Side-chain swaps in a nanobody designed against an ArsR/SmtB family regulator

The target was a metalloregulator ArsR/SmtB family transcription factor from Bacteroidota, or possibly one domain of it.

Target sequence: MAKKSSGNLAEGRKILRALNHKLRLKLIKYIDKNKGTFVKKMYKDLKLEQSVTSQHLRILREAGIVTTQREGKNIRYFIDYDRVKFIIKRVDDFLD

Starting nanobody, numbered sequentially along the chain: EVQLVESGGGLVQAGGSLRLSCVASGITISGKLMAWYRQPPGNERDWVATILGSSTYYADSVKGRFTVSRDNAKNTLYLQMNSLEPEDTATYYCWDNKREIWGQGTLVTVSS

A model of the two together, with the target as the first chain:
Amino acid sequence: MAKKSSGNLAEGRKILRALNHKLRLKLIKYIDKNKGTFVKKMYKDLKLEQSVTSQHLRILREAGIVTTQREGKNIRYFIDYDRVKFIIKRVDDFLD
Amino acid sequence: EVQLVESGGGLVQAGGSLRLSCVASGITISGKLMAWYRQPPGNERDWVATILGSSTYYADSVKGRFTVSRDNAKNTLYLQMNSLEPEDTATYYCWDNKREIWGQGTLVTVSS
């Protein structure tokens, strides 16, 4: 029990740290609105550098907030709502 | 051995409905990112729909008309297609994102 609770809390911290950046919140909001979008459309629409956008997307993916779908040479981005909901619920249960 | 086998295609009149099935063997599809693509005659494969956990996502051209779902007990992915249009004519493919595996496809022809 303690090990699983500790692991979930560590995962929750990782997600919270990934969310604690204005640009990453902009990317999340964009992907939420434009589900299945590509990185090129994101950085063009948001007027960002490609390399900066890719770096922040990697942080979001490693935190489990976004998931990628390969499509040849292109990658579609989706929010992993189940994982985000799962971690939020575990943090919520911890606080009670 | 991993296989994805699509079925349920056929000839249908515009405005009609079809339900496609994709039976997976050698892998468990529960919770995983699975997708439907389609290849219209003479064109490249286009993304149609994605299911990830309990969330579903759709290309704009099919949103509101198509529904992706899965039955974990049968290890089967579904695509319910309603209000079909001639532009929906294509070979439909099931896609396992992790292993990058396609099925053989099932042909859907929508007549006007």

All structures were computed, and each change in binding reflects how a predictive model judged that variant's interface, with nothing measured.

The first mutant carried L52M in CDR2, where the binder's Leu52 lay against the target's Thr67 and Asp80. Relative to the starting design, the swap made the predicted interaction weaker, and it was dropped. Met52 met the same residues, while the binder's framework Tyr37 traded its hydrogen bond to the target's Glu71 for one to the Arg70 backbone. Methionine may have added flexibility without offering anything to these polar neighbours.

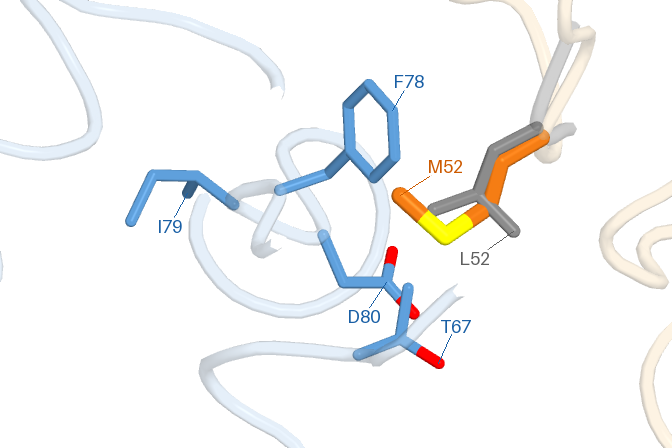
L52M is shown with the target's Thr67, Phe78, Ile79 and Asp80, with the old side chain gray, the new one orange and target residues blue. Each close-up shows one of several predicted models, with close polar atoms joined by dashes; only those that persist from model to model count as bonds in the text.

L52I+G53N changed the same leucine and the adjacent Gly53, which only grazed Asp82 in a target helix. The binder ended up with better predicted binding and became the running best. Ile52 rested on the target's Thr67 and Phe78, and Asn53 lay against Asp82 and hydrogen-bonded to it. Either the new nonpolar contact or the amide could have helped, since neither swap was tried alone.

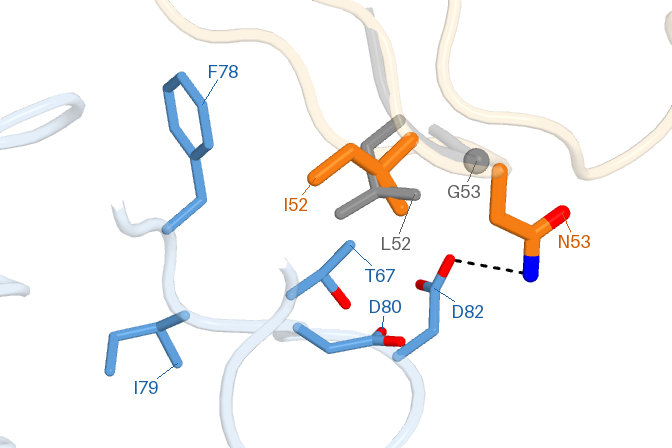
L52I+G53N is shown with the target's Thr67, Phe78, Ile79, Asp80 and Asp82.

N97S altered CDR3, where Asn97 hydrogen-bonded to the backbone of the target's Thr68 and Arg70 and lay against Gln69. The result was predicted to be a far looser binder than the running best and was discarded. The model could not place it reliably on the target. An asparagine amide can both donate and accept hydrogen bonds along a strand, and the shorter serine probably could not span the same backbone groups.

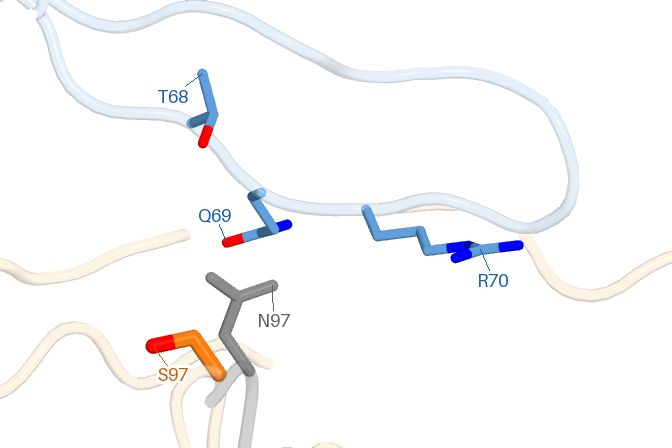
N97S is shown with the target's Thr68, Gln69 and Arg70.

T50I+W95F replaced Thr50 of CDR2, which hydrogen-bonded to the target's Gln69 and touched it and Phe78, and Trp95 of CDR3, which brushed Gln69 and Arg70. Where these swaps were made, predicted affinity fell sharply, and neither was kept. No dependable binding arrangement emerged. Isoleucine lacks the threonine hydroxyl, a plausible cost, but the smaller ring at position 95 may also have mattered.

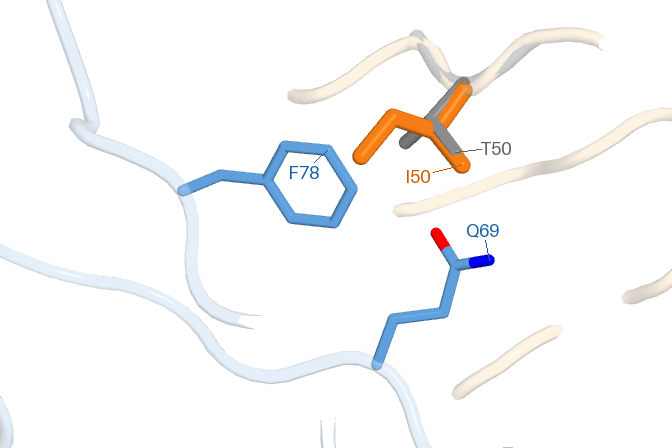
T50I is shown near the target's Gln69 and Phe78, with the variant laid onto the earlier design's pose.

S55V changed a CDR2 serine that made only glancing contact with the target's Tyr81 and Asp82. Against the target, this form was predicted to perform far worse than the running best, which stood. Its position on the target was uncertain, and the serine's faint contacts do not explain so large a loss.

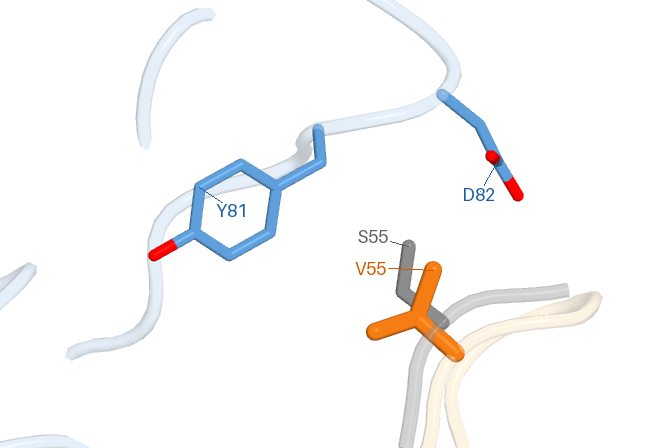
S55V is shown with the target's Tyr81 and Asp82.

I52K put a positive charge where the binder's Ile52 rested on the target's Thr67 and Phe78. Relative to the running best, it made the predicted interaction stronger, and this mutant became the new running best. Lys52 stayed against Thr67, hydrogen-bonded to it and formed a salt bridge with Asp80 in a target loop. The binder's Ser55 also gained a backbone hydrogen bond to Asp82. Lysine probably suited the site because its long carbon chain preserved packing while its amine served the hydroxyl and carboxylate nearby.

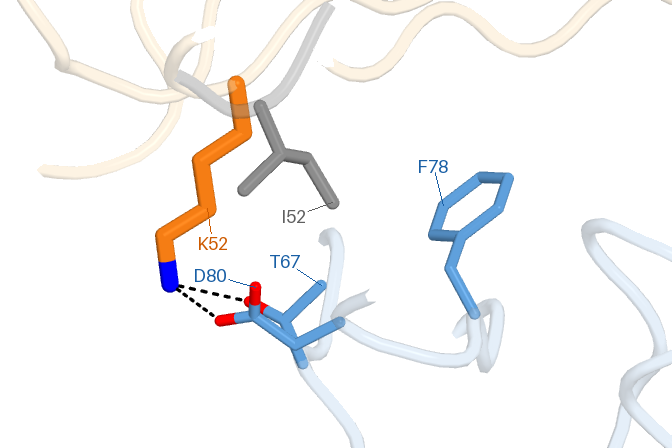
I52K is shown with the target's Thr67, Phe78 and Asp80.

S55Y replaced Ser55, which now bonded to the target's Asp82 through both backbone and side chain. The binder ended up with worse predicted binding, so the serine stayed. Tyr55 lay against the target's Tyr81 and Asp82 and hydrogen-bonded to Lys85, but the bonds to Asp82 were gone. The ring evidently found room, yet its contacts seem not to have repaid that loss.

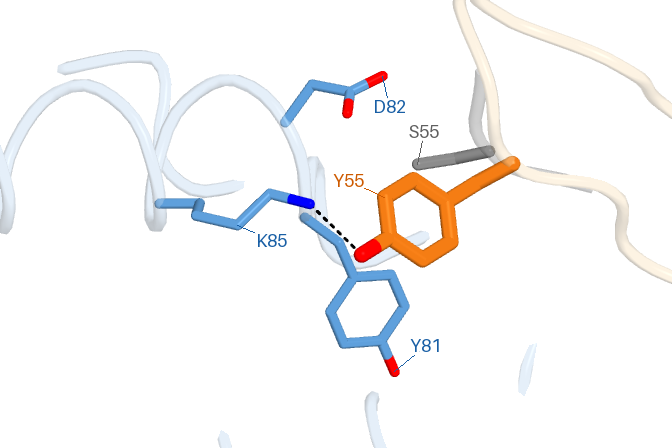
S55Y is shown with the target's Tyr81, Asp82 and Lys85.

N97K replaced the CDR3 asparagine that touched the target's Gln69 and bonded to the Thr68 and Arg70 backbone, its own backbone also bonding to Arg70. This mutant was predicted to be a much looser binder than the running best and was set aside. It had no well-defined placement. Lysine is longer and its side chain only donates hydrogen bonds, so its failure alongside that of serine suggested a need for the amide itself.

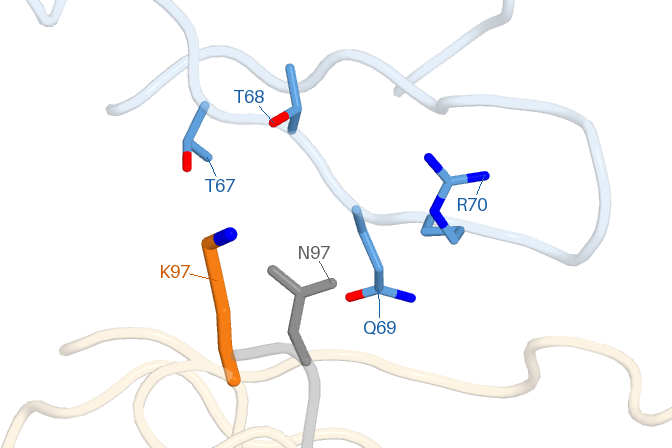
N97K is shown with the target's Thr67, Thr68, Gln69 and Arg70.

K52L+N97G removed both the binder's lysine, which engaged the target's Thr67 and Asp80, and its asparagine along the Thr68 to Arg70 strand. With these swaps, predicted affinity dropped steeply, and the running best was retained. No trustworthy complex was obtained. The salt bridge and the amide were given up together, so their shares of the loss could not be separated.

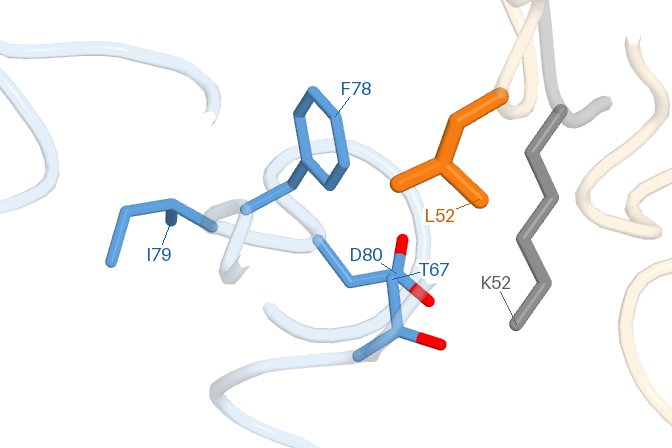
K52L is shown with the target's Thr67, Phe78, Ile79 and Asp80.

S54R+W95F changed Ser54 of CDR2, whose backbone and hydroxyl bonded to the target's Asp82, and the lightly engaged Trp95 near Gln69 and Arg70. This form was predicted to perform far below the running best and went no further. The model did not settle on how it would sit. Arginine might have paired with Asp82 but could have been too long for so close an approach, and W95F remained an equally possible cause.

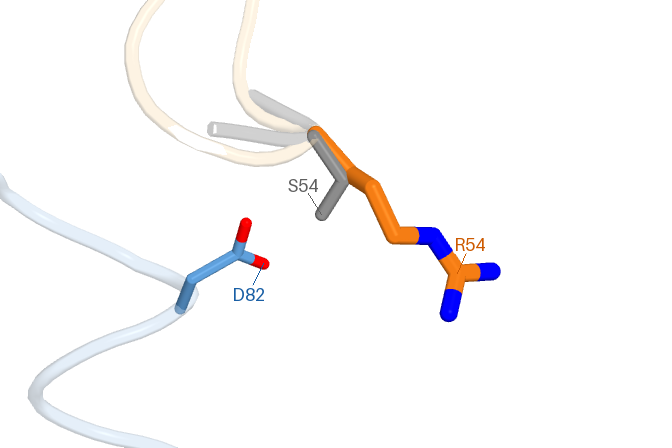
S54R is shown with the target's Asp82.

L33K+Y57R replaced Leu33 of CDR1, which leaned on the target's Gln69, and Tyr57 of CDR2, which lay against Phe78 and Tyr81 and hydrogen-bonded to the Ile79 backbone. Relative to the running best, the pair made the predicted interaction much weaker and was rejected. The binding geometry was unresolved. Flexible, charged side chains were probably poor substitutes for a leucine and an aromatic ring, though either swap could have dominated.

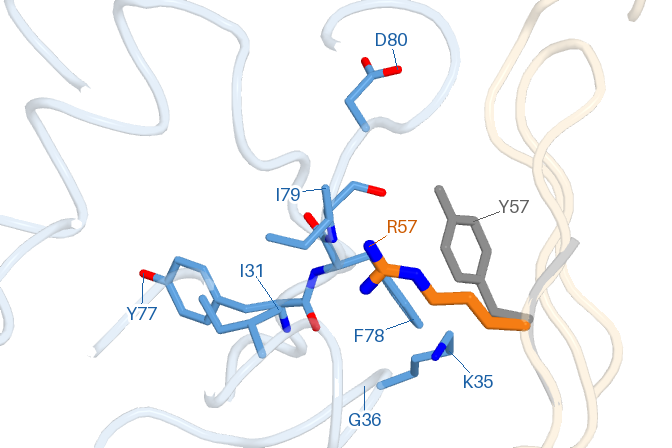
Y57R is shown near the target's Ile31, Lys35, Gly36 and Tyr77 to Asp80, with the variant laid onto the earlier design's pose.

S54A+S55G removed the hydroxyls of the CDR2 serines that bonded to the target's Asp82. The binder ended up with far worse predicted binding, and both serines were kept. Ala54 and Gly55 still bonded to Asp82 through their backbones, but the side-chain bonds disappeared, as did the contact of the binder's Asn53 with that aspartate. Backbone bonds alone were apparently insufficient, although glycine may also have loosened the loop.

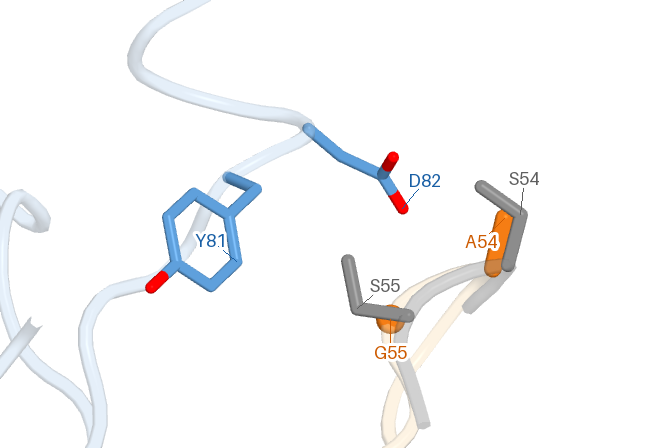
S54A+S55G is shown with the target's Tyr81 and Asp82.

S55K+N97D altered the binder's Ser55, bonded to the target's Asp82, and Asn97, bonded to the Thr68 and Arg70 backbone. The result was predicted to bind much more loosely than the running best and was not carried forward. It could not be positioned with any certainty. Aspartate resembles asparagine in shape but cannot donate a side-chain hydrogen bond to a backbone carbonyl, which may have compounded the loss of the serine.

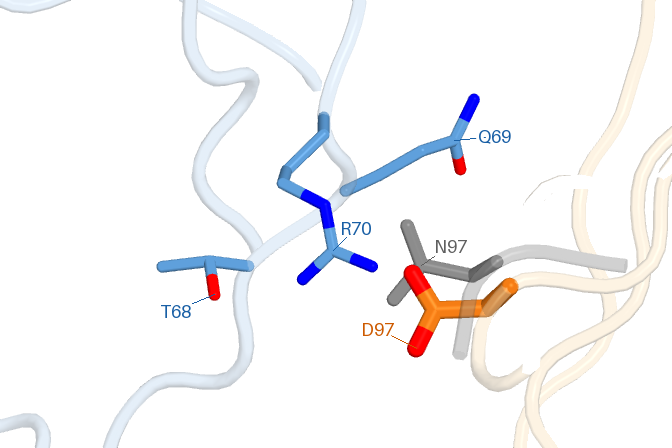
N97D is shown near the target's Thr68, Gln69 and Arg70, with the variant laid onto the earlier design's pose.

T50L+W95D replaced the binder's Thr50, which met the target's Gln69 and Phe78, and Trp95, at the fringe of Gln69 and Arg70. Where these swaps were made, predicted affinity slipped a long way, leaving the running best unchanged. No credible arrangement was found. Leucine could not supply the side-chain bond to Gln69, and exchanging a large ring for a small acid may have disturbed the nanobody's own packing.

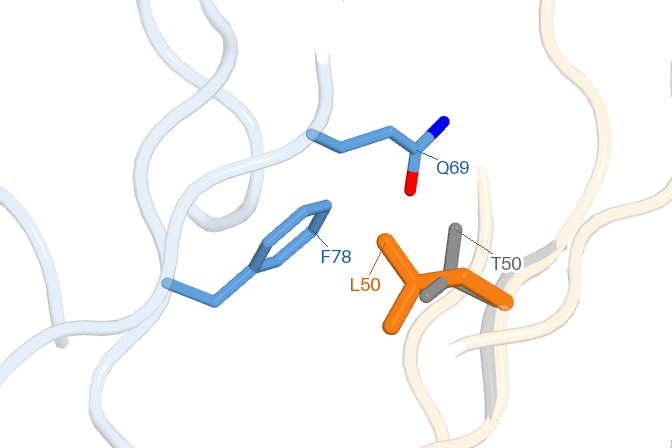
T50L is shown near the target's Gln69 and Phe78, with the variant laid onto the earlier design's pose.

E100D shortened Glu100 of CDR3, which lay against the target's Arg70 and formed a salt bridge with it. This form was predicted to perform far worse than the running best, so the glutamate stayed. Asp100 kept no steady contact with the target. The binder also lost the contacts of Thr50 with Phe78 and Asn53 with Asp82, and the bond from Asn97 to the Thr68 backbone. Because the charge was unchanged, reach was the likely problem, with effects spreading across the interface.

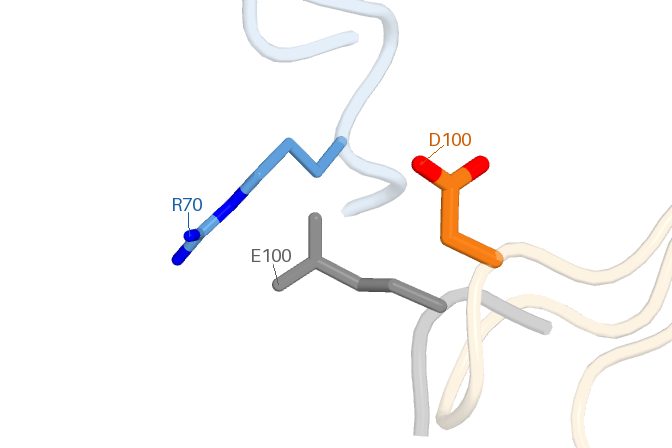
E100D is shown with the target's Arg70.

T50S+Y57I changed two binder residues touching the target's Phe78, with Thr50 also bonding to Gln69, and Tyr57 meeting Tyr81 and the Ile79 backbone. Relative to the running best, the predicted interaction became far weaker, and the pair was dropped. The mutant lacked a reliable placement. Serine retained a hydroxyl, but both replacements were smaller and may have left Phe78 poorly covered.

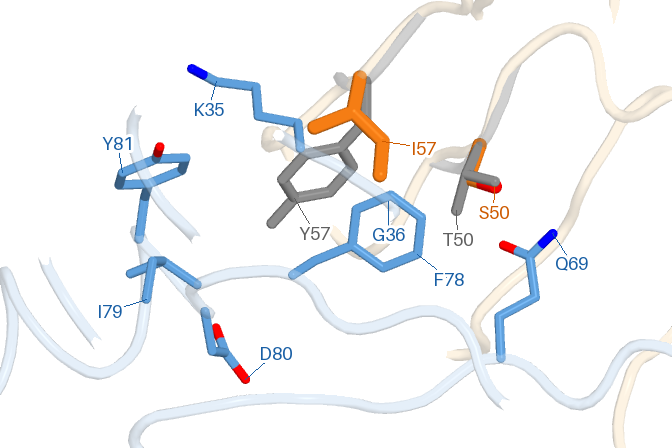
T50S+Y57I is shown near the target's Lys35, Gly36, Gln69 and Phe78 to Tyr81, with the variant laid onto the earlier design's pose.

S55T+E100K replaced the binder's Ser55, bonded to the target's Asp82, and Glu100, paired with Arg70. The binder ended up with much poorer predicted binding and was discarded. How it would sit remained unclear. A lysine facing Arg70 would probably turn attraction into repulsion, though the added branch at position 55 could also have contributed.

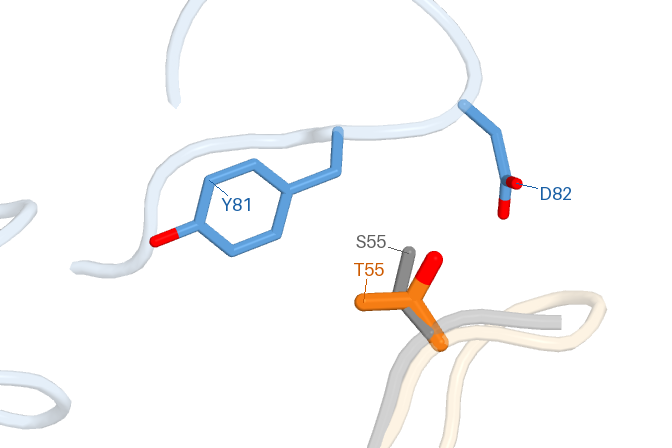
S55T is shown near the target's Tyr81 and Asp82, with the variant laid onto the earlier design's pose.

S55R+E100Q changed the same binder partners of the target's Asp82 and Arg70. This mutant was predicted to be a far looser binder than the running best, and neither swap was adopted. No convincing complex was modelled. Glutamine kept the length of glutamate without its charge, consistent with a need for the salt bridge, but the bulky Arg55 prevented a clean attribution.

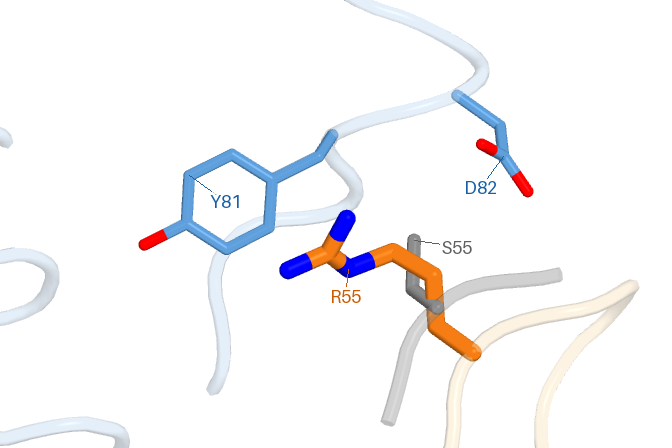
S55R is shown with the target's Tyr81 and Asp82.

The best design overall was the one reached with I52K, differing from the start by L52K+G53N. It was predicted to bind far better than the starting nanobody, with moderate confidence in the modelled interface. Its Asn53 still touched the target's Asp82, though without the earlier hydrogen bond.

Final sequence: EVQLVESGGGLVQAGGSLRLSCVASGITISGKLMAWYRQPPGNERDWVATIKNSSTYYADSVKGRFTVSRDNAKNTLYLQMNSLEPEDTATYYCWDNKREIWGQGTLVTVSS

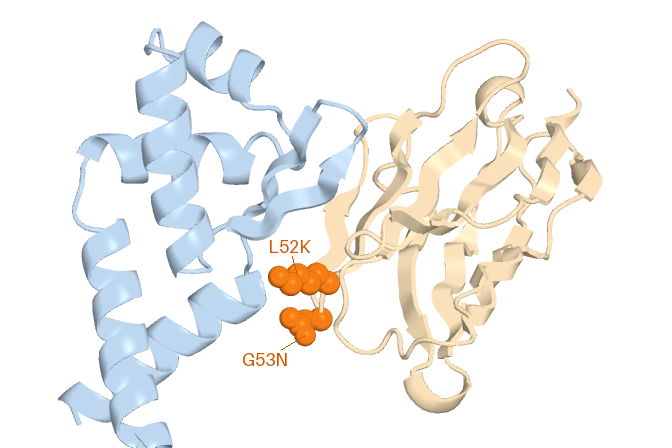
The whole final complex is shown with the target pale blue, the binder pale orange and the side chains that differ from the start as orange spheres.

Taken together, the predictions favored a binder with polar groups of the right length at both ends of the site. In CDR3, this meant asparagine at position 97 for the target's Thr68 and Arg70 backbone, and glutamate at 100 for the Arg70 side chain. In CDR2, it meant lysine at 52 for the target's Thr67 and Asp80, with Asn53, Ser54 and Ser55 gathered around Asp82. Between them, the binder's Leu33, Thr50 and Tyr57 supplied packing and hydrogen bonds around the target's Gln69, Phe78 and Tyr81. These and Trp95 were changed only in pairs, so the case for each was less direct, and the framework contacts of Tyr37 and Trp47 went untested. The predictions argued against methionine at 52, replacing the amide at 97, shortening the acid at 100 or removing its charge, and exchanging the serines beside Asp82 for bulkier or hydroxyl-free residues.